Side-chain preferences of a nanobody modelled against an Abiotrophia DUF2922 protein

The site on the DUF2922 domain-containing protein from Abiotrophia posed a problem of mixed chemistry. A helix and neighbouring strands presented aliphatic and small polar side chains, while an adjoining loop placed hydrophobic residues beside charges of both signs. A binder had to cover nonpolar surface without stranding polar groups away from water. All structures and outcomes described here came from computation, and none was measured in an experiment.

Target sequence: MAEVKTTKKLDLNFKAADGKSKKISLAHAKDNLDANTVKSAMDTIVAKNIFEKDSVDQYASAKNANMVTRSVEEIYKAEN

Starting nanobody sequence: QVQLVESGGGSVQAGGSLRLSCAASGNISSLVVVGWFRQAPGKEREGVAALLVELEITYYADSVKGRFTVSLDNAKNTVYLQMNSLKPEDTALYYCAADVDPTRRGGFRPGSFDYWGQGTQVTVSA

Predicted structure:
């Protein structure tokens, strides 16, 4: 009857040089992530500026990272 | 010292697909960024797609976003570029490049990459 559908993603939150918030979401992030690994990746993104757009550093500083879990349980479904 | 060897280029009609491979001679997990560049006749070499090896974070140029996908196979020490919905303007010599410096600022530009393959030709006919 009811089936719970669960998805996970890793949200990496940054601020651009113009102060706007920027997010990178990873649905296929490696298992066994620890805070230091995530910090290292975010620091590399900030340092290398490889995601520049329109001469604006889109990822000028790291803010935080969140593992986001979404679960959906269908509790009613209409018949066709 | 890292050696990179591209393969998978060829000729295809518009709308077609190709998958390029970039095999690394060392442990690919020791690279920081792997980038795909291309150079069409008479144009400068331009960045197409990049992969930050740690966490496999990807970036795409606007001209290829939604059509190209970069991926990593650690077991085979290989980075792939899947190219779908190819257009004649995608015709170019495609290069794989690696950046091993986690702190060097340079953006997604050829000068930011130390190791280069010899390139593989992709030709898309109308």
């Amino acid at each position: 009857m009811a089936e719970v559908k669960t998805t996970k993603k890793l949200d990496l939150n940054f601020k651009a040089a113009d102060g706007k918030s920027k997010k990178i979401s990873l649905a296929h992030a490696k298992d066994n992530l620890d805070a230091n690994t995530v910090k290292s990746a975010m620091d590399t993104i900030v340092a290398k500026n490889i995601f520049e757009k329109d001469s604006v550093d889109q990822y000028a500083s790291a803010k935080n990272a969140n593992m986001v879990t979404r679960s959906v349980e269908e509790i009613y479904k209409a018949e066709n | 010292q890292v050696q990179l060897v591209e393969s998978g280029g060829g000729s295809v009609q518009a709308g077609g697909s190709l998958r390029l491979s970039c095999a690394a001679s060392g442990n690919i997990s020791s690279l920081v960024v792997v980038g795909w560049f291309r150079q069409a006749p008479g144009k400068e070499r331009e960045g197409v797609a990049a992969l930050l090896v740690e966490l496999e974070i990807t970036y795409y140029a606007d001209s290829v976003k939604g059509r190209f996908t970069v991926s990593l196979d650690n077991a085979k020490n290989t980075v792939y570029l899947q190219m779908n919905s190819l257009k004649p303007e995608d015709t170019a010599l495609y290069y794989c490049a690696a950046d091993v410096d986690p702190t060097r600022r340079g953006g997604f530009r050829p000068g930011s990459f130390d190791y280069w393959g010899q390139g593989t030709q992709v030709t898309v006919s109308a």

Residues were numbered sequentially along each chain, without an antibody numbering scheme. In the starting model, the nanobody's CDR2 lay across the target's helix and strands, CDR1 touched target K48 and I50, and CDR3 met the helix end and the following loop. Each mutant was built from, and compared with, the working design, meaning the best found up to that point. Mutations always refer to the nanobody.

The E56R and D99R mutant scored far below the starting design. E56 in CDR2 had made no steady contact, whereas D99 in CDR3 had formed a salt bridge with target K48. Arginine at 99 would replace that attraction with repulsion, a plausible cause, although the mutant gave no reliable pose and the two mutations were not separated.

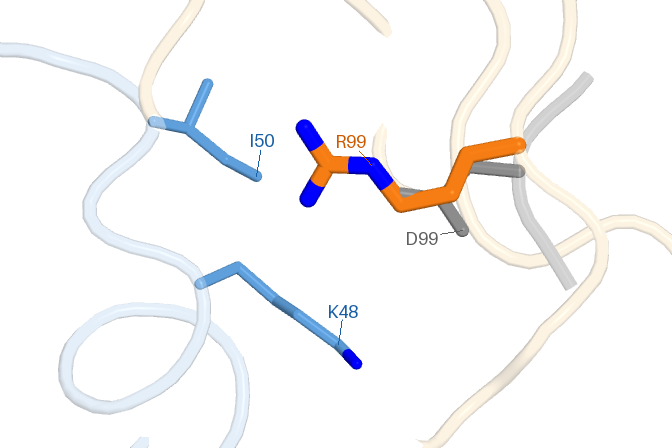
D99R beside target K48 and I50, with the old side chain in gray, the new one in orange and target residues in blue. Dashes in these pictures mark polar contacts in a single prediction; the discussion ignores those that don't recur across predictions.

L55N with E56D, both in CDR2, underperformed in silico. L55 had rested against target L26, L33, V38 and A41, a nonpolar patch that would poorly repay an amide for losing its water. E56 had no steady partner, so suspicion fell on L55N, but the model could not place this mutant with confidence.

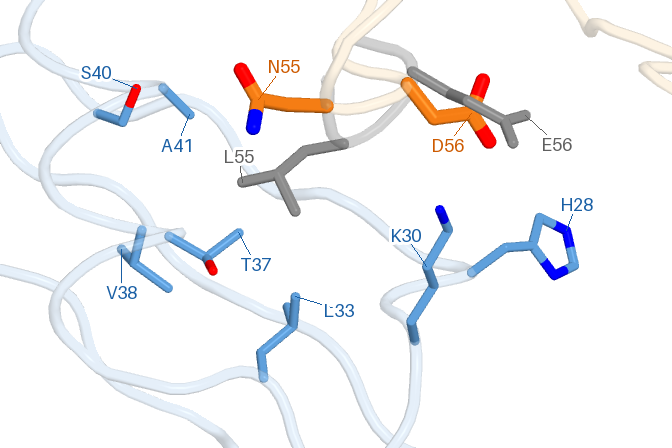
L55N and E56D near target L33, T37, V38 and A41.

Combining E54N and D99Q was disfavored by the calculation. E54 in CDR2 had hydrogen-bonded to target S40 and the backbone of A41, and D99 had paired with target K48. Asparagine has a shorter reach and glutamine cannot form a salt bridge. With no dependable pose, either change could have been responsible.

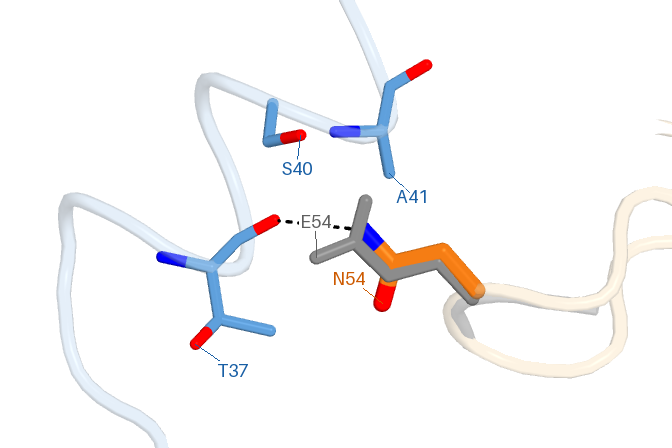
E54N beside target T37, S40 and A41.

The CDR2 pair I57L and Y59L scored below the working design. L57 kept target I24, L26 and I45 but lost F51, while L59 touched target I50 and F51. An E54 hydrogen bond to the target backbone and the salt bridge from R109 to target E52 also disappeared. Both replacements were hydrophobic, suggesting that shape mattered here as well.

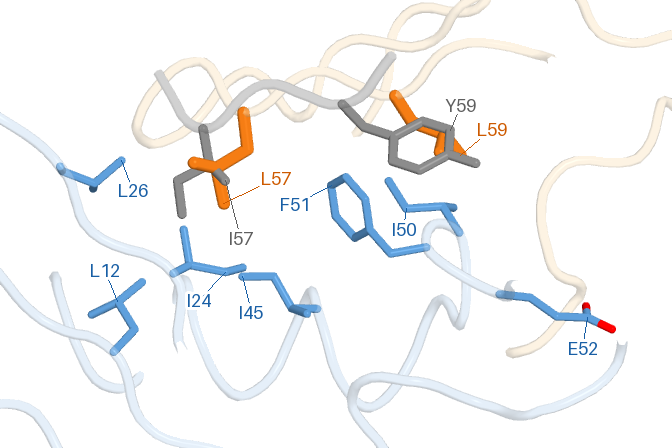
I57L and Y59L among target I24, L26, I45, I50 and F51.

L52V in CDR2 scored level with the working design and was not retained. Leucine had covered target T44 and I45, while the shorter valine reached only T44, and the R109 salt bridge was again lost. Neither loss appeared costly in this background.

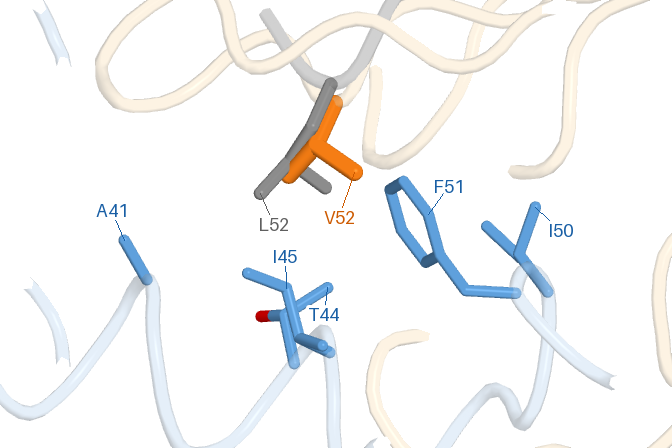
L52V beside target T44 and I45.

V33W in CDR1 outperformed the starting sequence in silico and became the working design. Valine had touched target K48 and I50, and tryptophan extended this to T44 and I45. CDR3 rearranged as well: nanobody D101 and R104 gave up backbone hydrogen bonds to target K48, while S112 gained hydrogen bonds to that lysine and F113 settled against it. The broad indole probably helped by covering helix surface beyond the reach of valine.

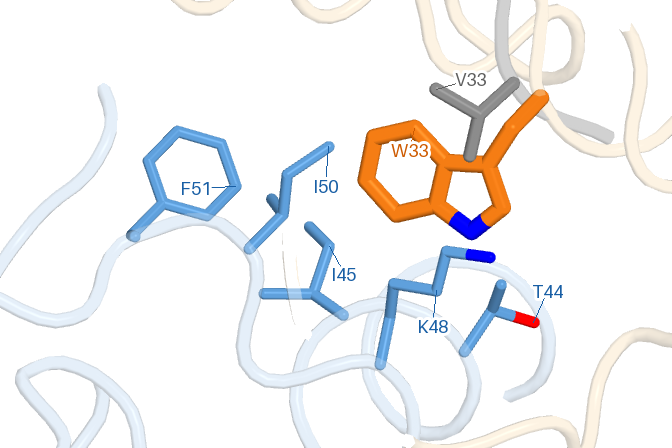
V33W against target T44, I45, K48 and I50.

E54L left the prediction essentially unchanged and was set aside. Leucine gave up the hydrogen bonds to target S40 and A41 but lay against T37, S40 and A41, and R109 regained its salt bridge. Nonpolar contact seemed an even exchange for polar bonding on this stretch of helix.

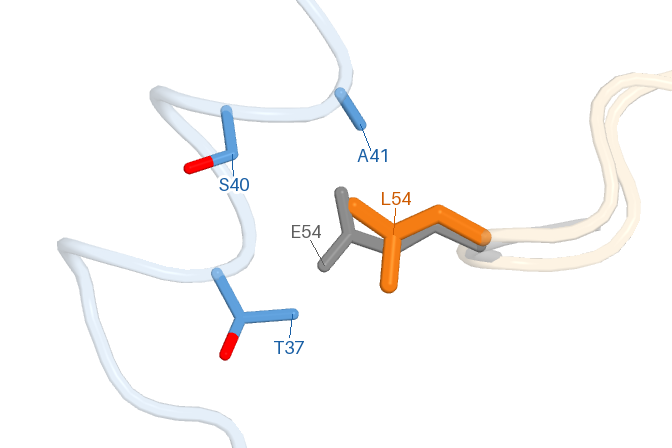
E54L beside target T37, S40 and A41.

The L52E mutant was expected to be a weaker binder. Leucine had by now covered target A41, T44 and I45, of which glutamate kept only I45, and E54 lost its hydrogen bond to target S40. Since valine had been tolerated earlier, the likely penalty was a carboxylate on a largely nonpolar surface.

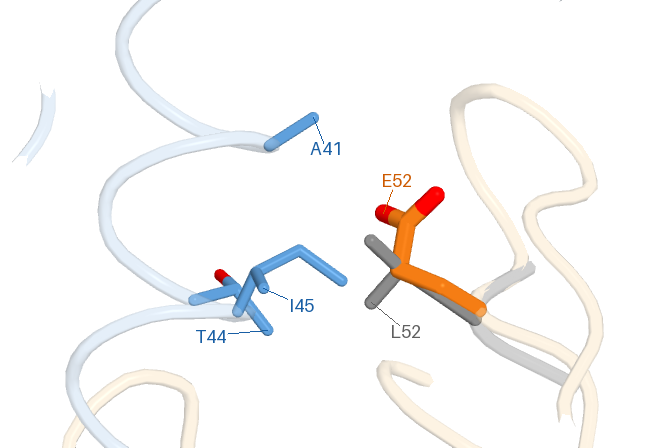
L52E near target A41, T44 and I45.

W33I together with L52V underperformed the working design. I33 retained target K48 and I50 but not T44 or I45, which V52 only grazed. Nanobody S112 and F113 also left target K48, and scattered new contacts did not compensate. The earlier neutrality of L52V pointed to the missing tryptophan, although shrinking both neighbours may have compounded the loss.

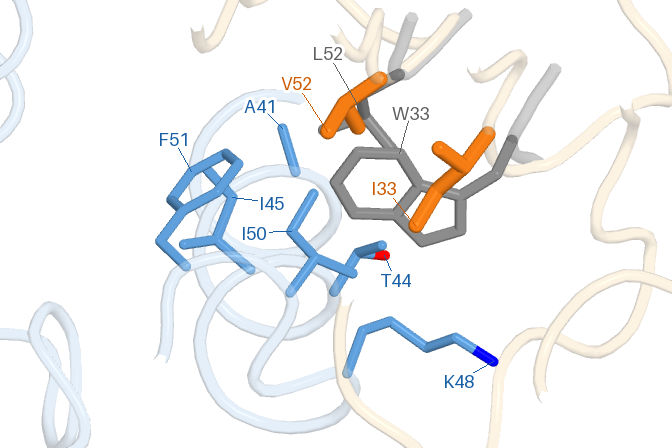
W33I and L52V facing target T44, I45, K48 and I50.

The calculation was indifferent to F108L in CDR3, which was not kept. Leucine met target I50 as phenylalanine had, while R105 gained contact with target N49 and G106 a backbone hydrogen bond with K48. An aromatic ring seemed unnecessary at 108.

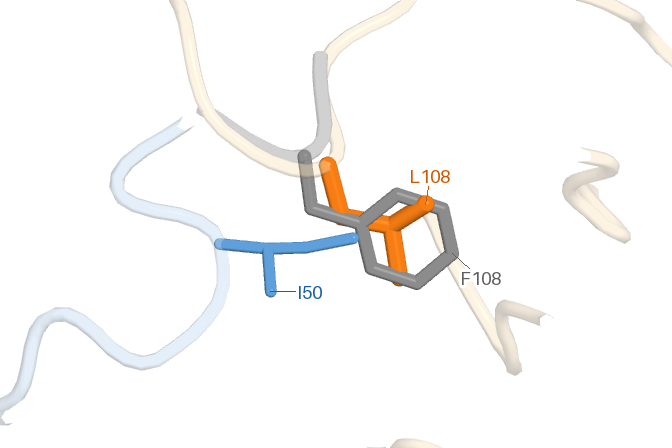
F108L beside target I50.

V53I in CDR2 with D101S in CDR3 scored about the same as the working design, which stayed in place. Neither position engaged the target steadily before or after mutation. R104 no longer sat near the like charge of target K48, with no evident benefit.

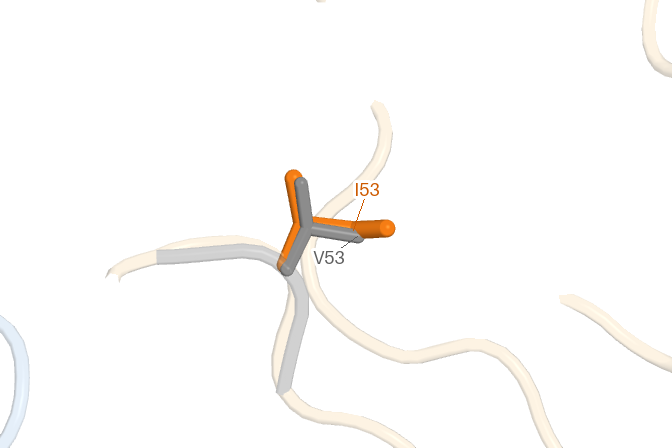
V53I, with no target residue close enough to be drawn.

The Y59F and F113W mutant was expected to be a stronger binder, and both mutations were carried forward. Nanobody Y59 had touched only target F51, whereas F59 met I24, I45, I50, F51 and the target's own Y59. Removing the hydroxyl may have let the ring settle into this hydrophobic cluster. W113 in CDR3 lay against target K48 as phenylalanine had, and G106 gained a backbone hydrogen bond to that residue, although W33 lost target I50. The contact changes were greatest at 59, but neither mutation was tested alone.

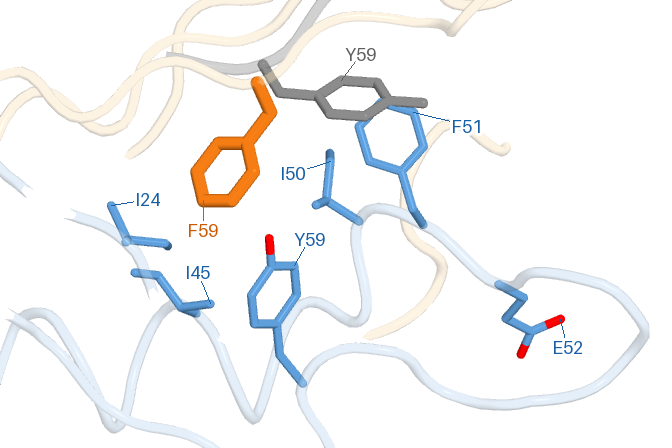
Y59F among target I24, I45, I50, F51 and Y59.

D101S alone made no appreciable difference in silico and was dropped. Neither aspartate nor serine had a steady target partner, consistent with a position outside the interface.

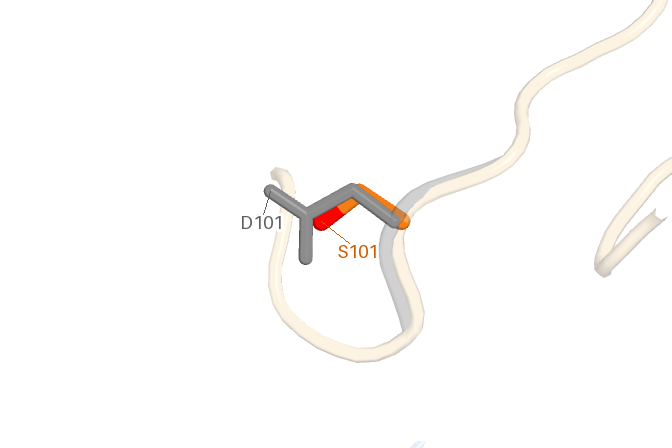
D101S, with no target residue near enough to be shown.

L55V with R104F was strongly disfavored. L55 had reached target L26, L33 and A41, but valine kept only A41, and neighbouring E54 lost its hydrogen bonds to the helix. Residue 104 in CDR3 merely brushed target A47 and K48 in either form. As with L55N, the contacts suggested that the patch needed leucine's nonpolar reach, though the second mutation could not be excluded.

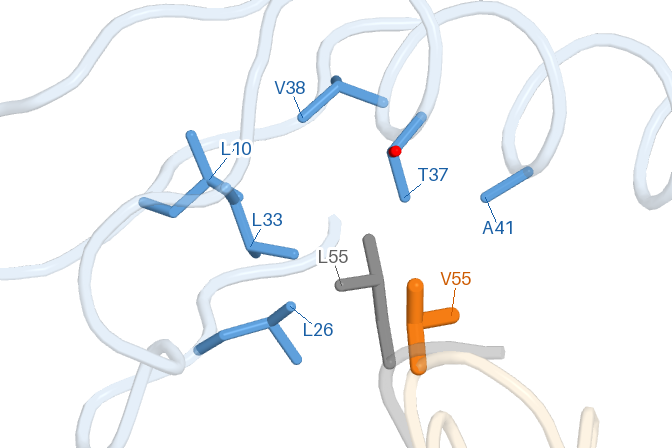
L55V near target L26, L33 and A41.

V32D in CDR1 scored below the working design. Valine had only skimmed target T44, and aspartate made no steady contact. So small a change in contacts did not explain the result.

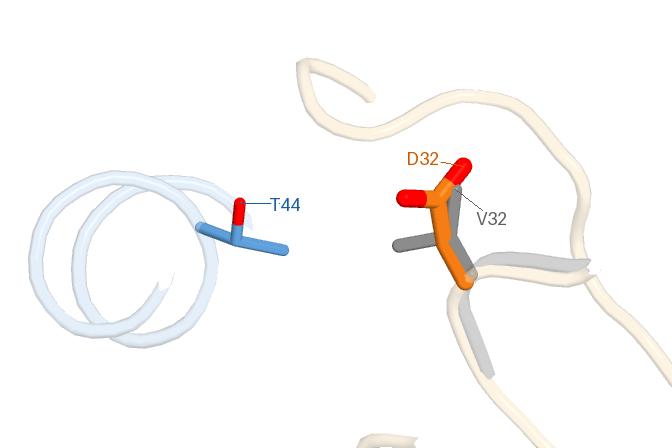
V32D near target T44.

The calculation disfavored A50F combined with F59Y, both in CDR2. A50 had touched target I50, but the bulkier phenylalanine found no steady partner. Tyrosine at 59 lost target I24 and I45, and nanobody I57 also lost I45. Crowding at 50, the restored hydroxyl, or both may have displaced CDR2 from the hydrophobic cluster.

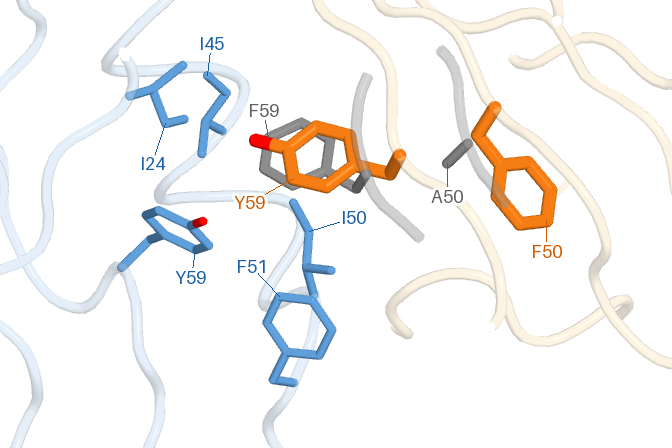
F59Y and A50F near target I24, I45, I50, F51 and Y59.

E54L with F108E scored above the working design and replaced it. L54 again traded hydrogen bonds for contact with target T37, S40 and A41. E108 left target I50 but stayed against F51 and hydrogen-bonded to its backbone, something phenylalanine's side chain cannot do. Nanobody A61 also reached target F51, and R105 formed a salt bridge with target D57. E54L had been neutral in an earlier background, which hinted that E108 mattered, but the gain could be assigned only to the pair.

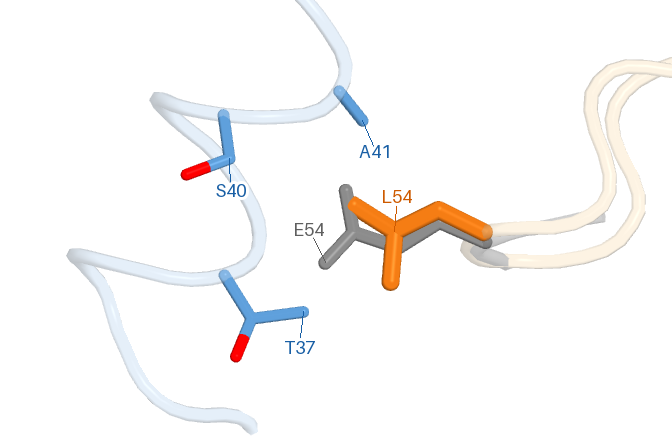
E54L against target T37, S40 and A41.

The W33V reversion underperformed by a wide margin. Tryptophan had spanned target T44, I45 and K48, while valine held only T44. The pose shifted and L54 lost all its helix contacts, a change that new contacts elsewhere did not offset. The large ring therefore appeared to help position CDR2 as well as cover the helix.

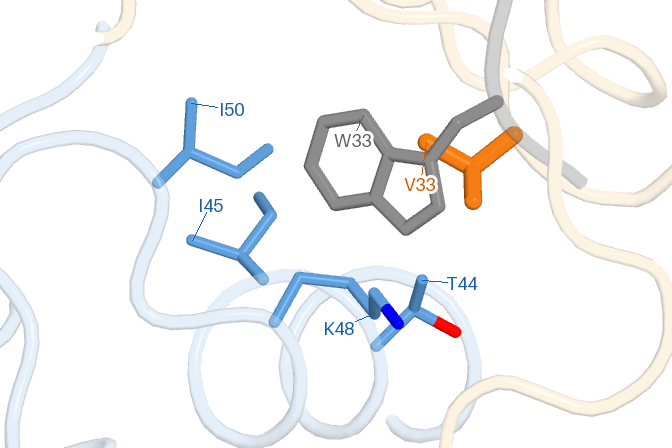
W33V facing target T44, I45, K48 and I50.

F59V was expected to be a much weaker binder. Valine kept target I24 and F51 but lost I45, I50 and Y59, and E108 lost its hydrogen bond to the target backbone. A small hydrophobe was apparently unable to fill the space occupied by the ring.

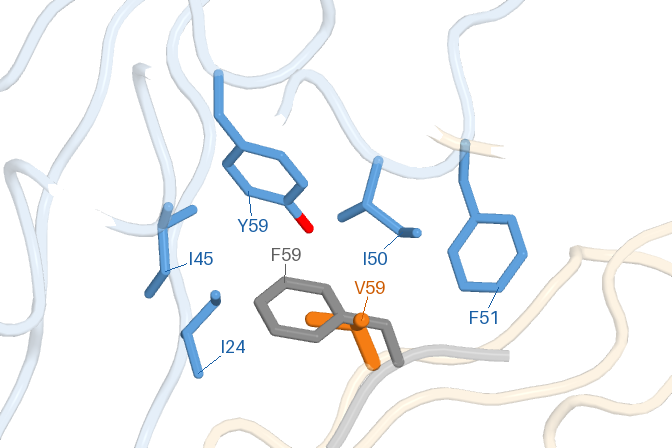
F59V among target I24, I45, I50, F51 and Y59.

The best design overall carried V33W, E54L, Y59F, F108E and F113W. It scored far above the starting nanobody, and its interface was modelled with confidence.

Final nanobody sequence: QVQLVESGGGSVQAGGSLRLSCAASGNISSLVWVGWFRQAPGKEREGVAALLVLLEITFYADSVKGRFTVSLDNAKNTVYLQMNSLKPEDTALYYCAADVDPTRRGGERPGSWDYWGQGTQVTVSA

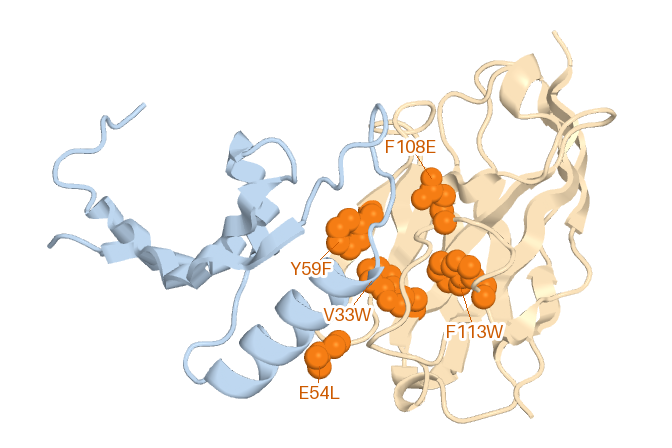
The final complex, with the target in pale blue, the nanobody in pale orange and side chains that differ from the start as orange spheres.

Taken together, the predictions favored a hydrophobic core anchored by two nanobody aromatics: tryptophan at 33 across target T44, I45 and K48, and phenylalanine at 59 in the cluster around target I24, I45, I50 and F51. Around these, they favored an aliphatic residue at 52 and, on evidence from paired mutations, leucine at 55, isoleucine at 57 and alanine at 50. Position 54 accepted glutamate or leucine, while 53 and 101 appeared permissive. At the polar margin, the preferred model surrounded target K48 with D99, W113 and the backbones of G106 and G107, paired R105 with target D57 and D62 with target K53, and offered E108 to the backbone of target F51. The calculations argued against shrinking either aromatic anchor and against placing an acid at 32 or 52. Less directly, they discouraged a shorter or polar residue at 55, added bulk at 50, and removal or reversal of the negative charge facing target K48.